# Minibinder variants against a putative phage DNA-binding protein

The target was a putative recombination, repair and ssDNA binding protein from unclassified Caudoviricetes.

Target sequence, possibly a single domain: MRIMARTKKRCYRYVSEEKKSKLEQQIEKLIEEWEKDALFPDDVDAEIKRVPILHNKYYARLLRLRRKLFELNQAYEELEFKKHLFYTGRGTPEEYKANPQNYTIPKGELPLWMKADRDLKNLKFQIDCWKEIEKALNEIIDQINGRIFKLRGILEAQKFRMAVN

Starting minibinder sequence: MDYDNSEIKTARDLLKALFFHSNLGRVSTDYANSIIARLESGEDTAEIILEAKDAFERGLQRAIDDFDRILFGS

Modelled complex:
């Protein structure tokens, strides 16, 4: 919260909280959907059939998200090169009109200026947001896989009781 | 961390916003170059700003739709 307030005093003061919250709303929607899907019903046979459907549902989302991350990382590399040219005096005239560069950056300081670049930081933030969703999907898939293991244990216990009798 | 398009009032503001949205893939490089060319030709900056704001909002909406498609398959 306080770290976000410091970030806002530069250029983010004009970004509406409604626009920022759209990403958070989508994460919350995913969590709410998983909370409903995570309910463990009493009907073991129905759940055995449902688990592969749940796995496919969330795994498909994970695969699409990983493709998006691959695209964003490629875009980040391209932007890094563009900014490298900009900070070493080889940007376009229009880039310098938008963001004047009034002094020569020593070669040893270039990594610091690149790390502080607003556009690179914004794209990195977007990538990191998608990575947090990836972590959530991986955890969901791990829970689904663990459910398969629990169901196998329940079936073995039922089979054992029938065999004793 | 979105851009506040309501604050675009000058040609410099437009260039900043143009690079921001282009670098995030919300408008194409070709579109960005066309806007720059129109500014350099002396076309009415206020008219260009109004058109560009609409393009930026459409680019934002496509990003939101893409987000929904990735997470929810719609």
């Amino acid at each position: 919260m306080r770290i976000m307030a410091r970030t806002k005093k530069r250029c983010y003061r004009y970004v509406s909280e409604e626009k920022k919250s759209k990403l958070e709303q989508q994460i919350e929607k995913l969590i709410e959907e998983w909370e409903k899907d995570a309910l463990f019903p009493d009907d073991v046979d129905a759940e055995i059939k449902r688990v592969p459907i749940l796995h496919n549902k969330y795994y498909a989302r994970l695969l699409r998200l990983r493709r998006k991350l691959f695209e964003l990382n490629q875009a980040y590399e391209e932007l890094e090169f563009k900014k490298h040219l900009f900070y070493t005096g080889r940007g376009t005239p229009e880039e310098y009109k938008a963001n004047p560069q009034n002094y020569t950056i020593p070669k040893g300081e270039l990594p610091l200026w690149m790390k502080a670049d607003r556009d690179l930081k914004n794209l990195k933030f977007q990538i990191d947001c998608w990575k947090e969703i990836e972590k959530a999907l991986n955890e969901i898939i791990d829970q689904i896989n663990g459910r398969i293991f629990k169901l196998r244990g329940i079936l073995e216990a039922q089979k054992f009781r029938m065999a004793v009798n | 961390m979105d851009y506040d398009n309501s604050e675009i009032k000058t040609a410099r503001d437009l260039l900043k916003a143009l690079f921001f949205h282009s670098n995030l893939g919300r408008v194409s490089t070709d579109y960005a170059n066309s806007i720059i060319a129109r500014l350099e030709s002396g076309e009415d900056t206020a008219e260009i700003i109004l058109e560009a704001k609409d393009a930026f909002e459409r680019g934002l909406q496509r990003a939101i739709d893409d987000f929904d498609r990735i997470l929810f398959g719609s």

All structures and binding outcomes here were predicted by computation, and none was measured in an experiment.

## 1. D68E

Binder D68, on helix 3, lay against target Q26 and hydrogen-bonded to it. With glutamate in its place, predicted affinity increased, and the mutant became the baseline.

E68 lost the hydrogen bond but still touched target Q26, and it formed a salt bridge with target K29. The extra methylene probably let the carboxylate reach the lysine. Elsewhere, binder L24 gained contact with target N122.

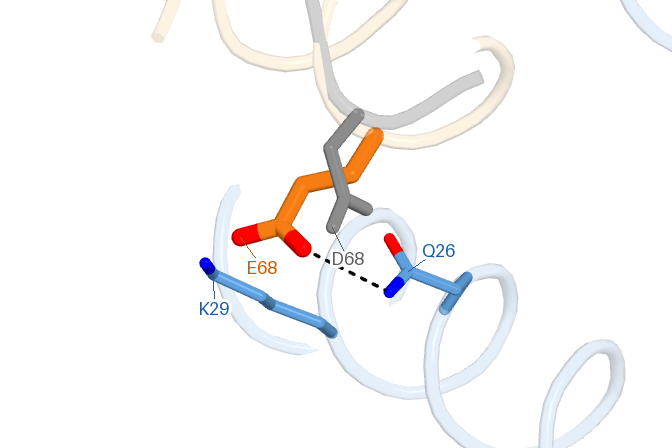
D68E, with the old side chain in gray, the new one in orange, and target Q26 and K29 in blue. Dashes in these pictures mark polar contacts in a single prediction; the description keeps to bonds found in a majority of the models.

## 2. S22R/F72D

Binder S22, on helix 1, had no consistent partner, while F72, on helix 3, rested on target Q26, K29 and L30. The double mutant ranked higher, and both changes were carried forward.

R22 lay along target K82 and formed a salt bridge with target E95. D72 gave up the ring's packing and made a backbone hydrogen bond to target R61. Other contacts shifted too: binder R12 moved from target P100 to the backbone of K97, and binder L15 left target A98. The new salt bridge may have outweighed the lost packing, but the two changes were not separated.

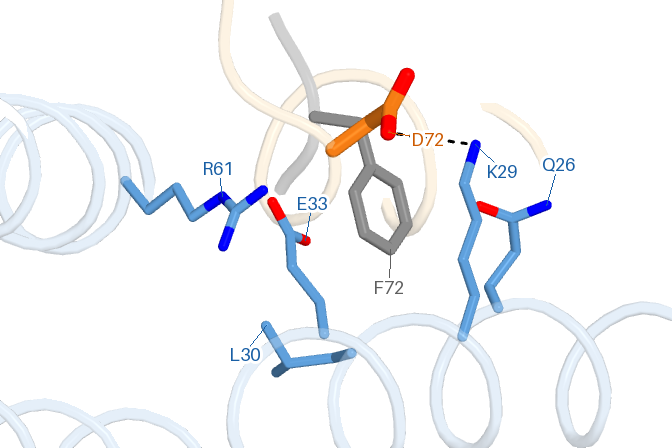
F72D beside target Q26, K29, L30, E33 and R61.

## 3. I70T

Binder I70, on helix 3, nestled among target R64, L65, K68 and W130, with a backbone hydrogen bond to R64. Threonine here was predicted to be severely damaging, and I70 stayed.

The mutant could not be placed reliably on the target. A smaller, polar side chain probably made a poor match for a pocket lined by leucine, tryptophan and the aliphatic stems of basic residues.

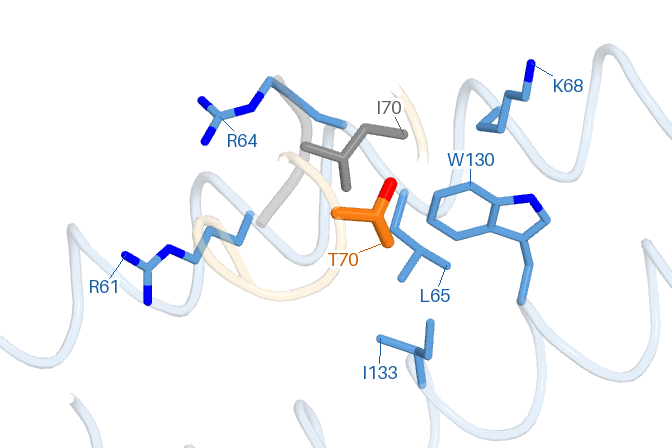
I70T overlaid on the baseline pose, among target R64, L65, K68 and W130.

## 4. D66N

On helix 3, binder D66 formed a salt bridge with target K68. Replacing it with asparagine sharply decreased predicted affinity, so the baseline was kept.

No dependable binding mode emerged. Asparagine is nearly the size of aspartate but neutral, which suggested that the negative charge facing the lysine was what mattered.

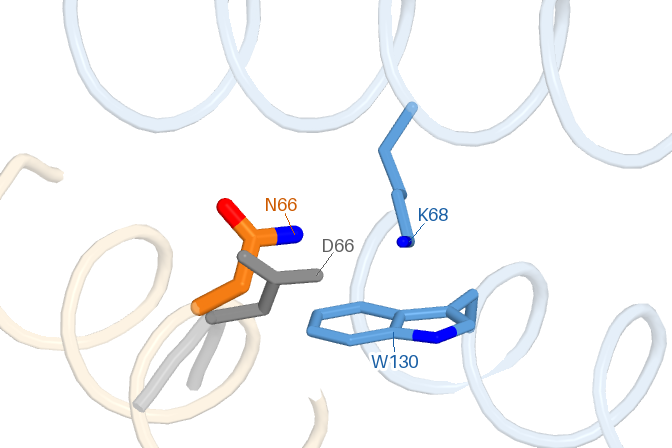
D66N superimposed on the baseline pose, near target K68 and W130.

## 5. T29E

Binder T29, on helix 2, only grazed target K82. The change to glutamate was predicted to stabilize the complex and joined the baseline.

E29 formed a salt bridge with that lysine. A longer, acidic side chain apparently turned a marginal contact into a useful one, next to where binder R22 already lay.

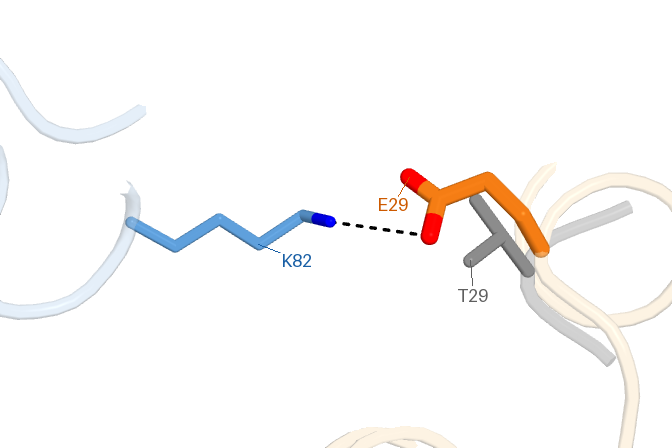
T29E and target K82.

## 6. R22W

Binder R22 ran alongside target K82 and paired with target E95. The tryptophan mutant ranked far lower and was set aside.

Its position on the target was too uncertain to assign contacts. Tryptophan offers a broad surface but no positive charge, so losing the salt bridge was a plausible cause, perhaps compounded by the rigid ring's bulk.

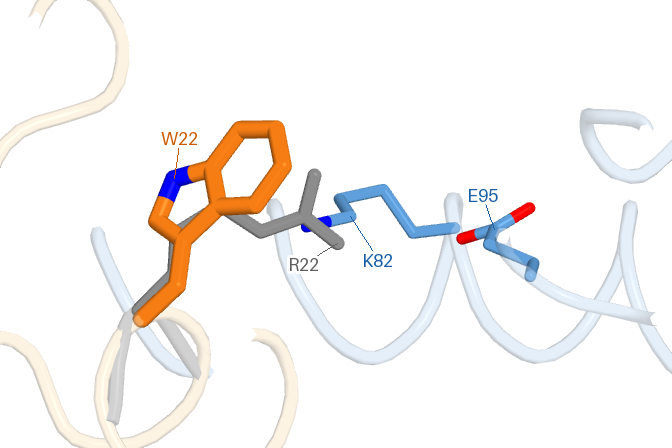
R22W with target K82 and E95.

## 7. F20Q/I70W

Binder F20, on helix 1, leaned on target R118, and binder I70 occupied the pocket formed by target R64, L65, K68 and W130. Together, the changes were predicted to destabilize the complex greatly, and neither was kept.

The modelled arrangement was unreliable. Tryptophan may have been too large for a pocket that suited isoleucine, while glutamine removed an aromatic surface from helix 1. Either change, or both, could have been responsible.

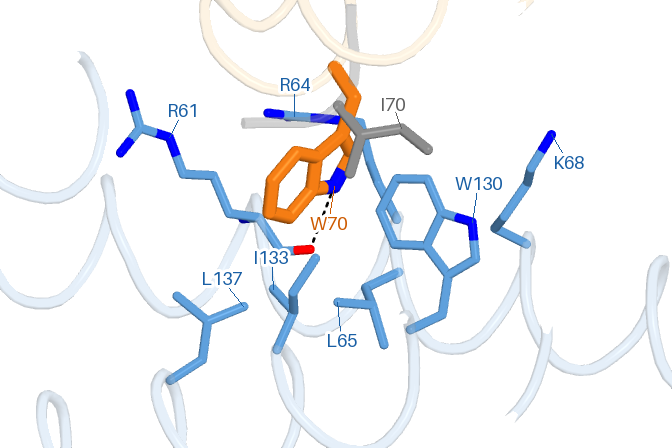
I70W amid target R64, L65, K68, W130, I133 and L137.

## 8. R12W

Binder R12, on helix 1, hydrogen-bonded to the backbone of target K97. Predicted affinity decreased steeply with tryptophan, leaving the baseline as it was.

No well-defined complex was obtained. Arginine's long, flexible side chain can carry a hydrogen-bond donor to a backbone carbonyl, and an indole may not have managed the same reach. That contact alone did not readily explain so large a drop.

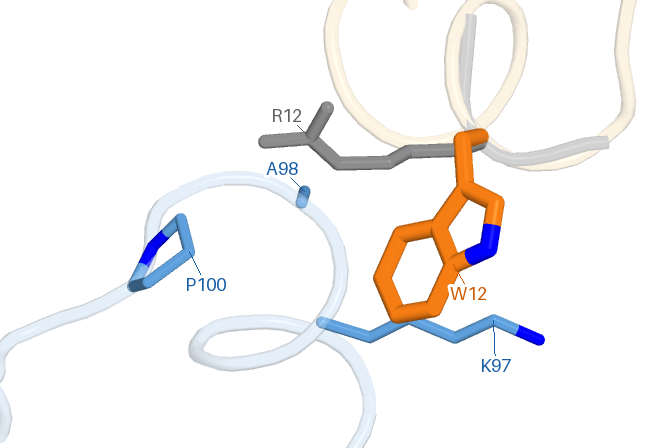
R12W placed on the baseline pose, beside target K97, A98 and P100.

## 9. N23D/D72K

Binder N23, on helix 1, touched target L79 and D119 and hydrogen-bonded to the latter. Binder D72 had by now formed a salt bridge with target K29. This pair of changes ranked far below the baseline and was dropped.

The new contacts could not be read with confidence. Both changes risked repulsion, with binder D23 facing acidic target D119 and binder K72 facing basic target K29, though this mutant could not apportion the loss.

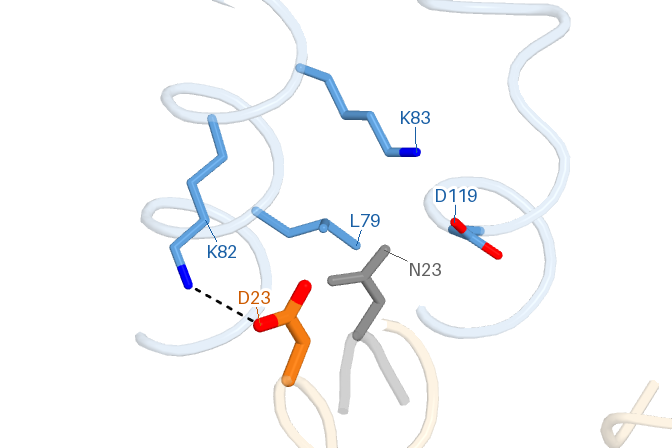
N23D near target L79, K82, K83 and D119.

## 10. R22M

Methionine replaced binder R22, which had contacted target K82 and formed a salt bridge with target E95. The change was predicted to be highly damaging, and arginine was retained.

M22 made no lasting contact with the target, and a salt bridge gained between binder E57 and target K19 did not compensate. Since both a flexible neutral side chain and an aromatic one had fared badly here, the position appeared to need its positive charge.

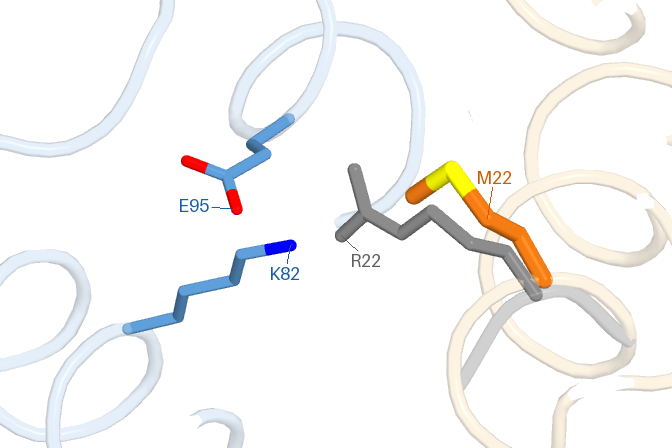
R22M alongside target K82 and E95.

## 11. N23Y/I64E

Binder N23 sat against target L79 and hydrogen-bonded to target D119, while binder I64, on helix 3, touched target K19 and K22. The mutant showed a large decrease in predicted affinity and was not carried forward.

It had no trustworthy bound structure. Tyrosine may have crowded the site and broken the hydrogen bond. Glutamate might have attracted the lysines, but it also removed nonpolar packing against them, and its separate effect remained unknown.

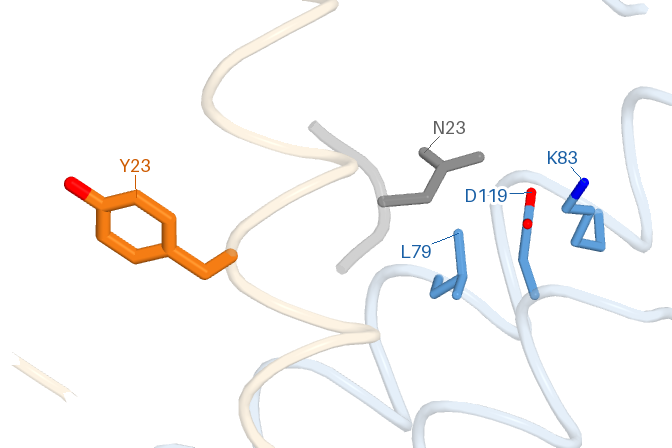
N23Y overlaid on the baseline pose, with target L79, K83 and D119.

## 12. N23F/E57D

Phenylalanine replaced binder N23, the partner of target L79 and D119, and aspartate replaced binder E57, a helix 3 residue without a persistent contact in the baseline. The combination ranked much lower, so the baseline stood.

The binder's placement was again uncertain. Position 23 was the likelier cause, because a phenyl ring cannot replace the amide's hydrogen bond to target D119, but a contribution from E57D could not be excluded.

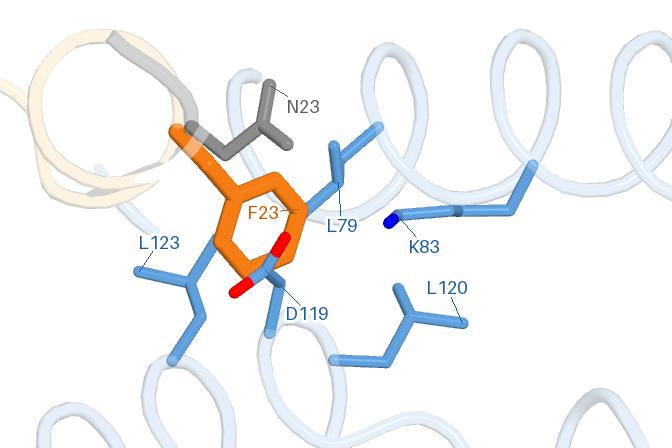
N23F superimposed on the baseline pose, among target L79, K83, D119, L120 and L123.

## 13. D66E/D72F

Binder D66 paired with target K68 and touched target W130, while binder D72 paired with target K29. Lengthening the first and restoring phenylalanine at the second was predicted to be advantageous, and this became the baseline.

E66 kept the salt bridge and now also lay against target K68, although it left W130 and approached the like-charged target E71. F72 again covered target Q26, K29 and L30, while binder L71 lost contact with target I133. Added packing with the charge at position 66 preserved may explain the gain, but neither change could be credited alone.

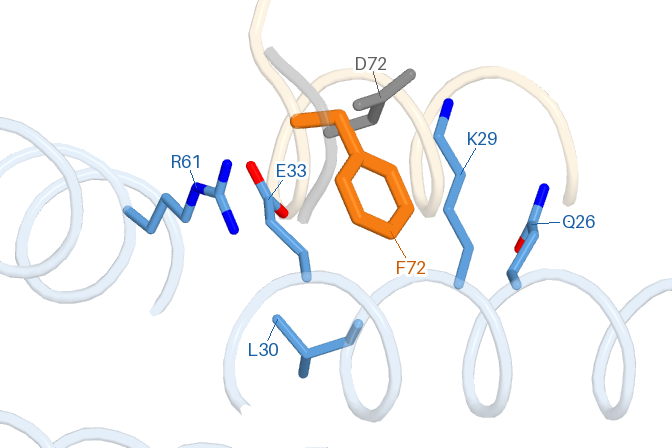
D72F beside target Q26, K29, L30, E33 and R61.

## 14. D2A/L71I

Binder D2, in a loop, only brushed target S16, R118 and N122. Binder L71, on helix 3, contacted target W130 and made a backbone hydrogen bond to target R61. The mutant ranked lower, and both changes were discarded.

A2 remained faintly in touch with target S16. I71 kept the leucine's contacts and added target L30, and binder L15 reached target E94. These contacts did not explain the decrease, although β-branched isoleucine generally suits a helix less well than leucine.

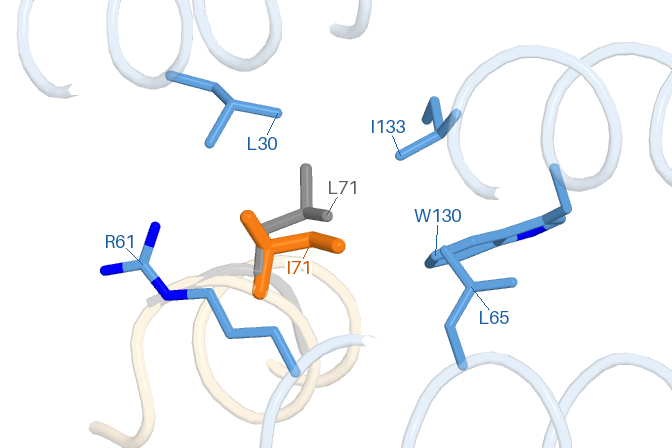
L71I with target L30, R61, L65, W130 and I133.

## 15. N23D

This time aspartate was the only change, replacing the binder asparagine that touched target L79 and hydrogen-bonded to target D119. It was predicted to destabilize the complex strongly, and N23 remained.

D23 still touched L79 and gained a salt bridge with target K82, but it lost the hydrogen bond and put a negative charge beside D119. Binder R22 also lost its salt bridge to target E95, and binder L24 parted from target N122 and L123. Exchanging a hydrogen-bond donor for a repelling carboxylate probably disturbed this stretch of helix 1.

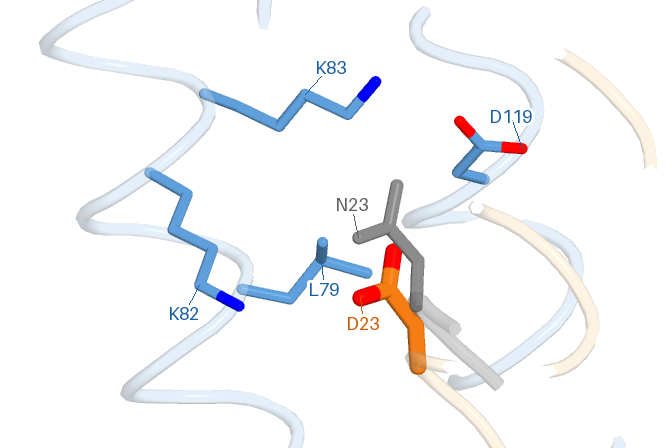
N23D and target L79, K82, K83 and D119.

## 16. F72R

Binder F72 spread across target Q26, K29 and L30. With arginine there, predicted affinity decreased, and phenylalanine was kept.

R72 still touched target K29 and formed a salt bridge with target E33, but no longer contacted Q26 or L30. Binder L71 regained target I133. The new charge pair apparently did not repay the loss of the ring's packing.

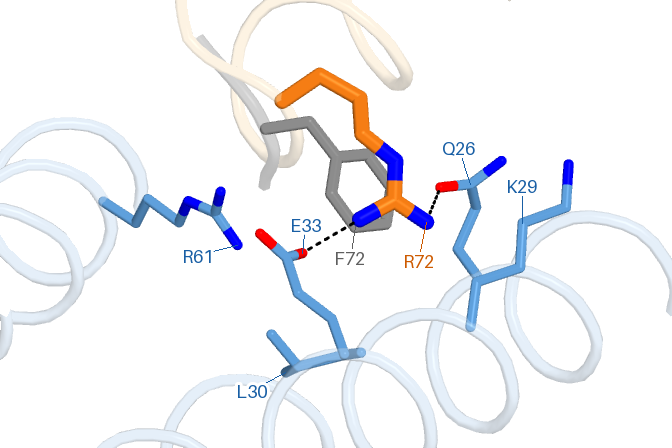
F72R among target Q26, K29, L30, E33 and R61.

## The best design and what the predictions favored

Mutant 13 was the best design overall and ranked far higher than the start. It carried S22R/T29E/D66E/D68E, with position 72 back at its original phenylalanine.

Final sequence: MDYDNSEIKTARDLLKALFFHRNLGRVSEDYANSIIARLESGEDTAEIILEAKDAFERGLQRAIDEFERILFGS

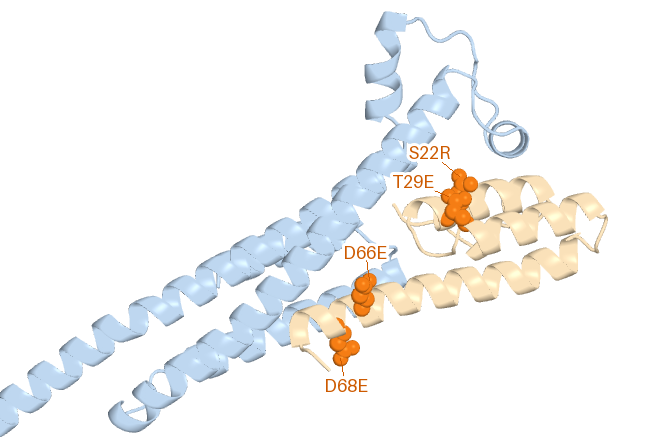
The final complex, with the target in pale blue, the binder in pale orange, and side chains that differ from the start as orange spheres.

On binder helix 3, the predictions favored a hydrophobic cluster bordered by acids. Binder F67, I70 and L71 gathered around target W130, and binder F72 covered target Q26, K29 and L30. Isoleucine was strongly preferred to threonine at position 70, and phenylalanine ranked above arginine at 72. Glutamates at binder positions 66 and 68 met target K68 and K29, respectively, and the charge at 66 appeared especially important.

On helices 1 and 2, the predictions favored closely matched polar partners: arginine at binder position 22 for target E95, a small neutral hydrogen-bond donor at 23 for target D119, glutamate at 29 for target K82, and arginine at 12 for the target backbone around K97 and A98. Binder F19 and L24 supplied packing nearby but were never varied.

The predictions argued against neutralizing binder position 22 or 66 and against placing an acid next to target D119. Every mutant with an aromatic ring at binder position 12, 22, 23 or 70 ranked far lower, although those at 23 and 70 carried a second change. Among single changes, new salt bridges were favored where the surrounding packing survived, and disfavored where it was lost.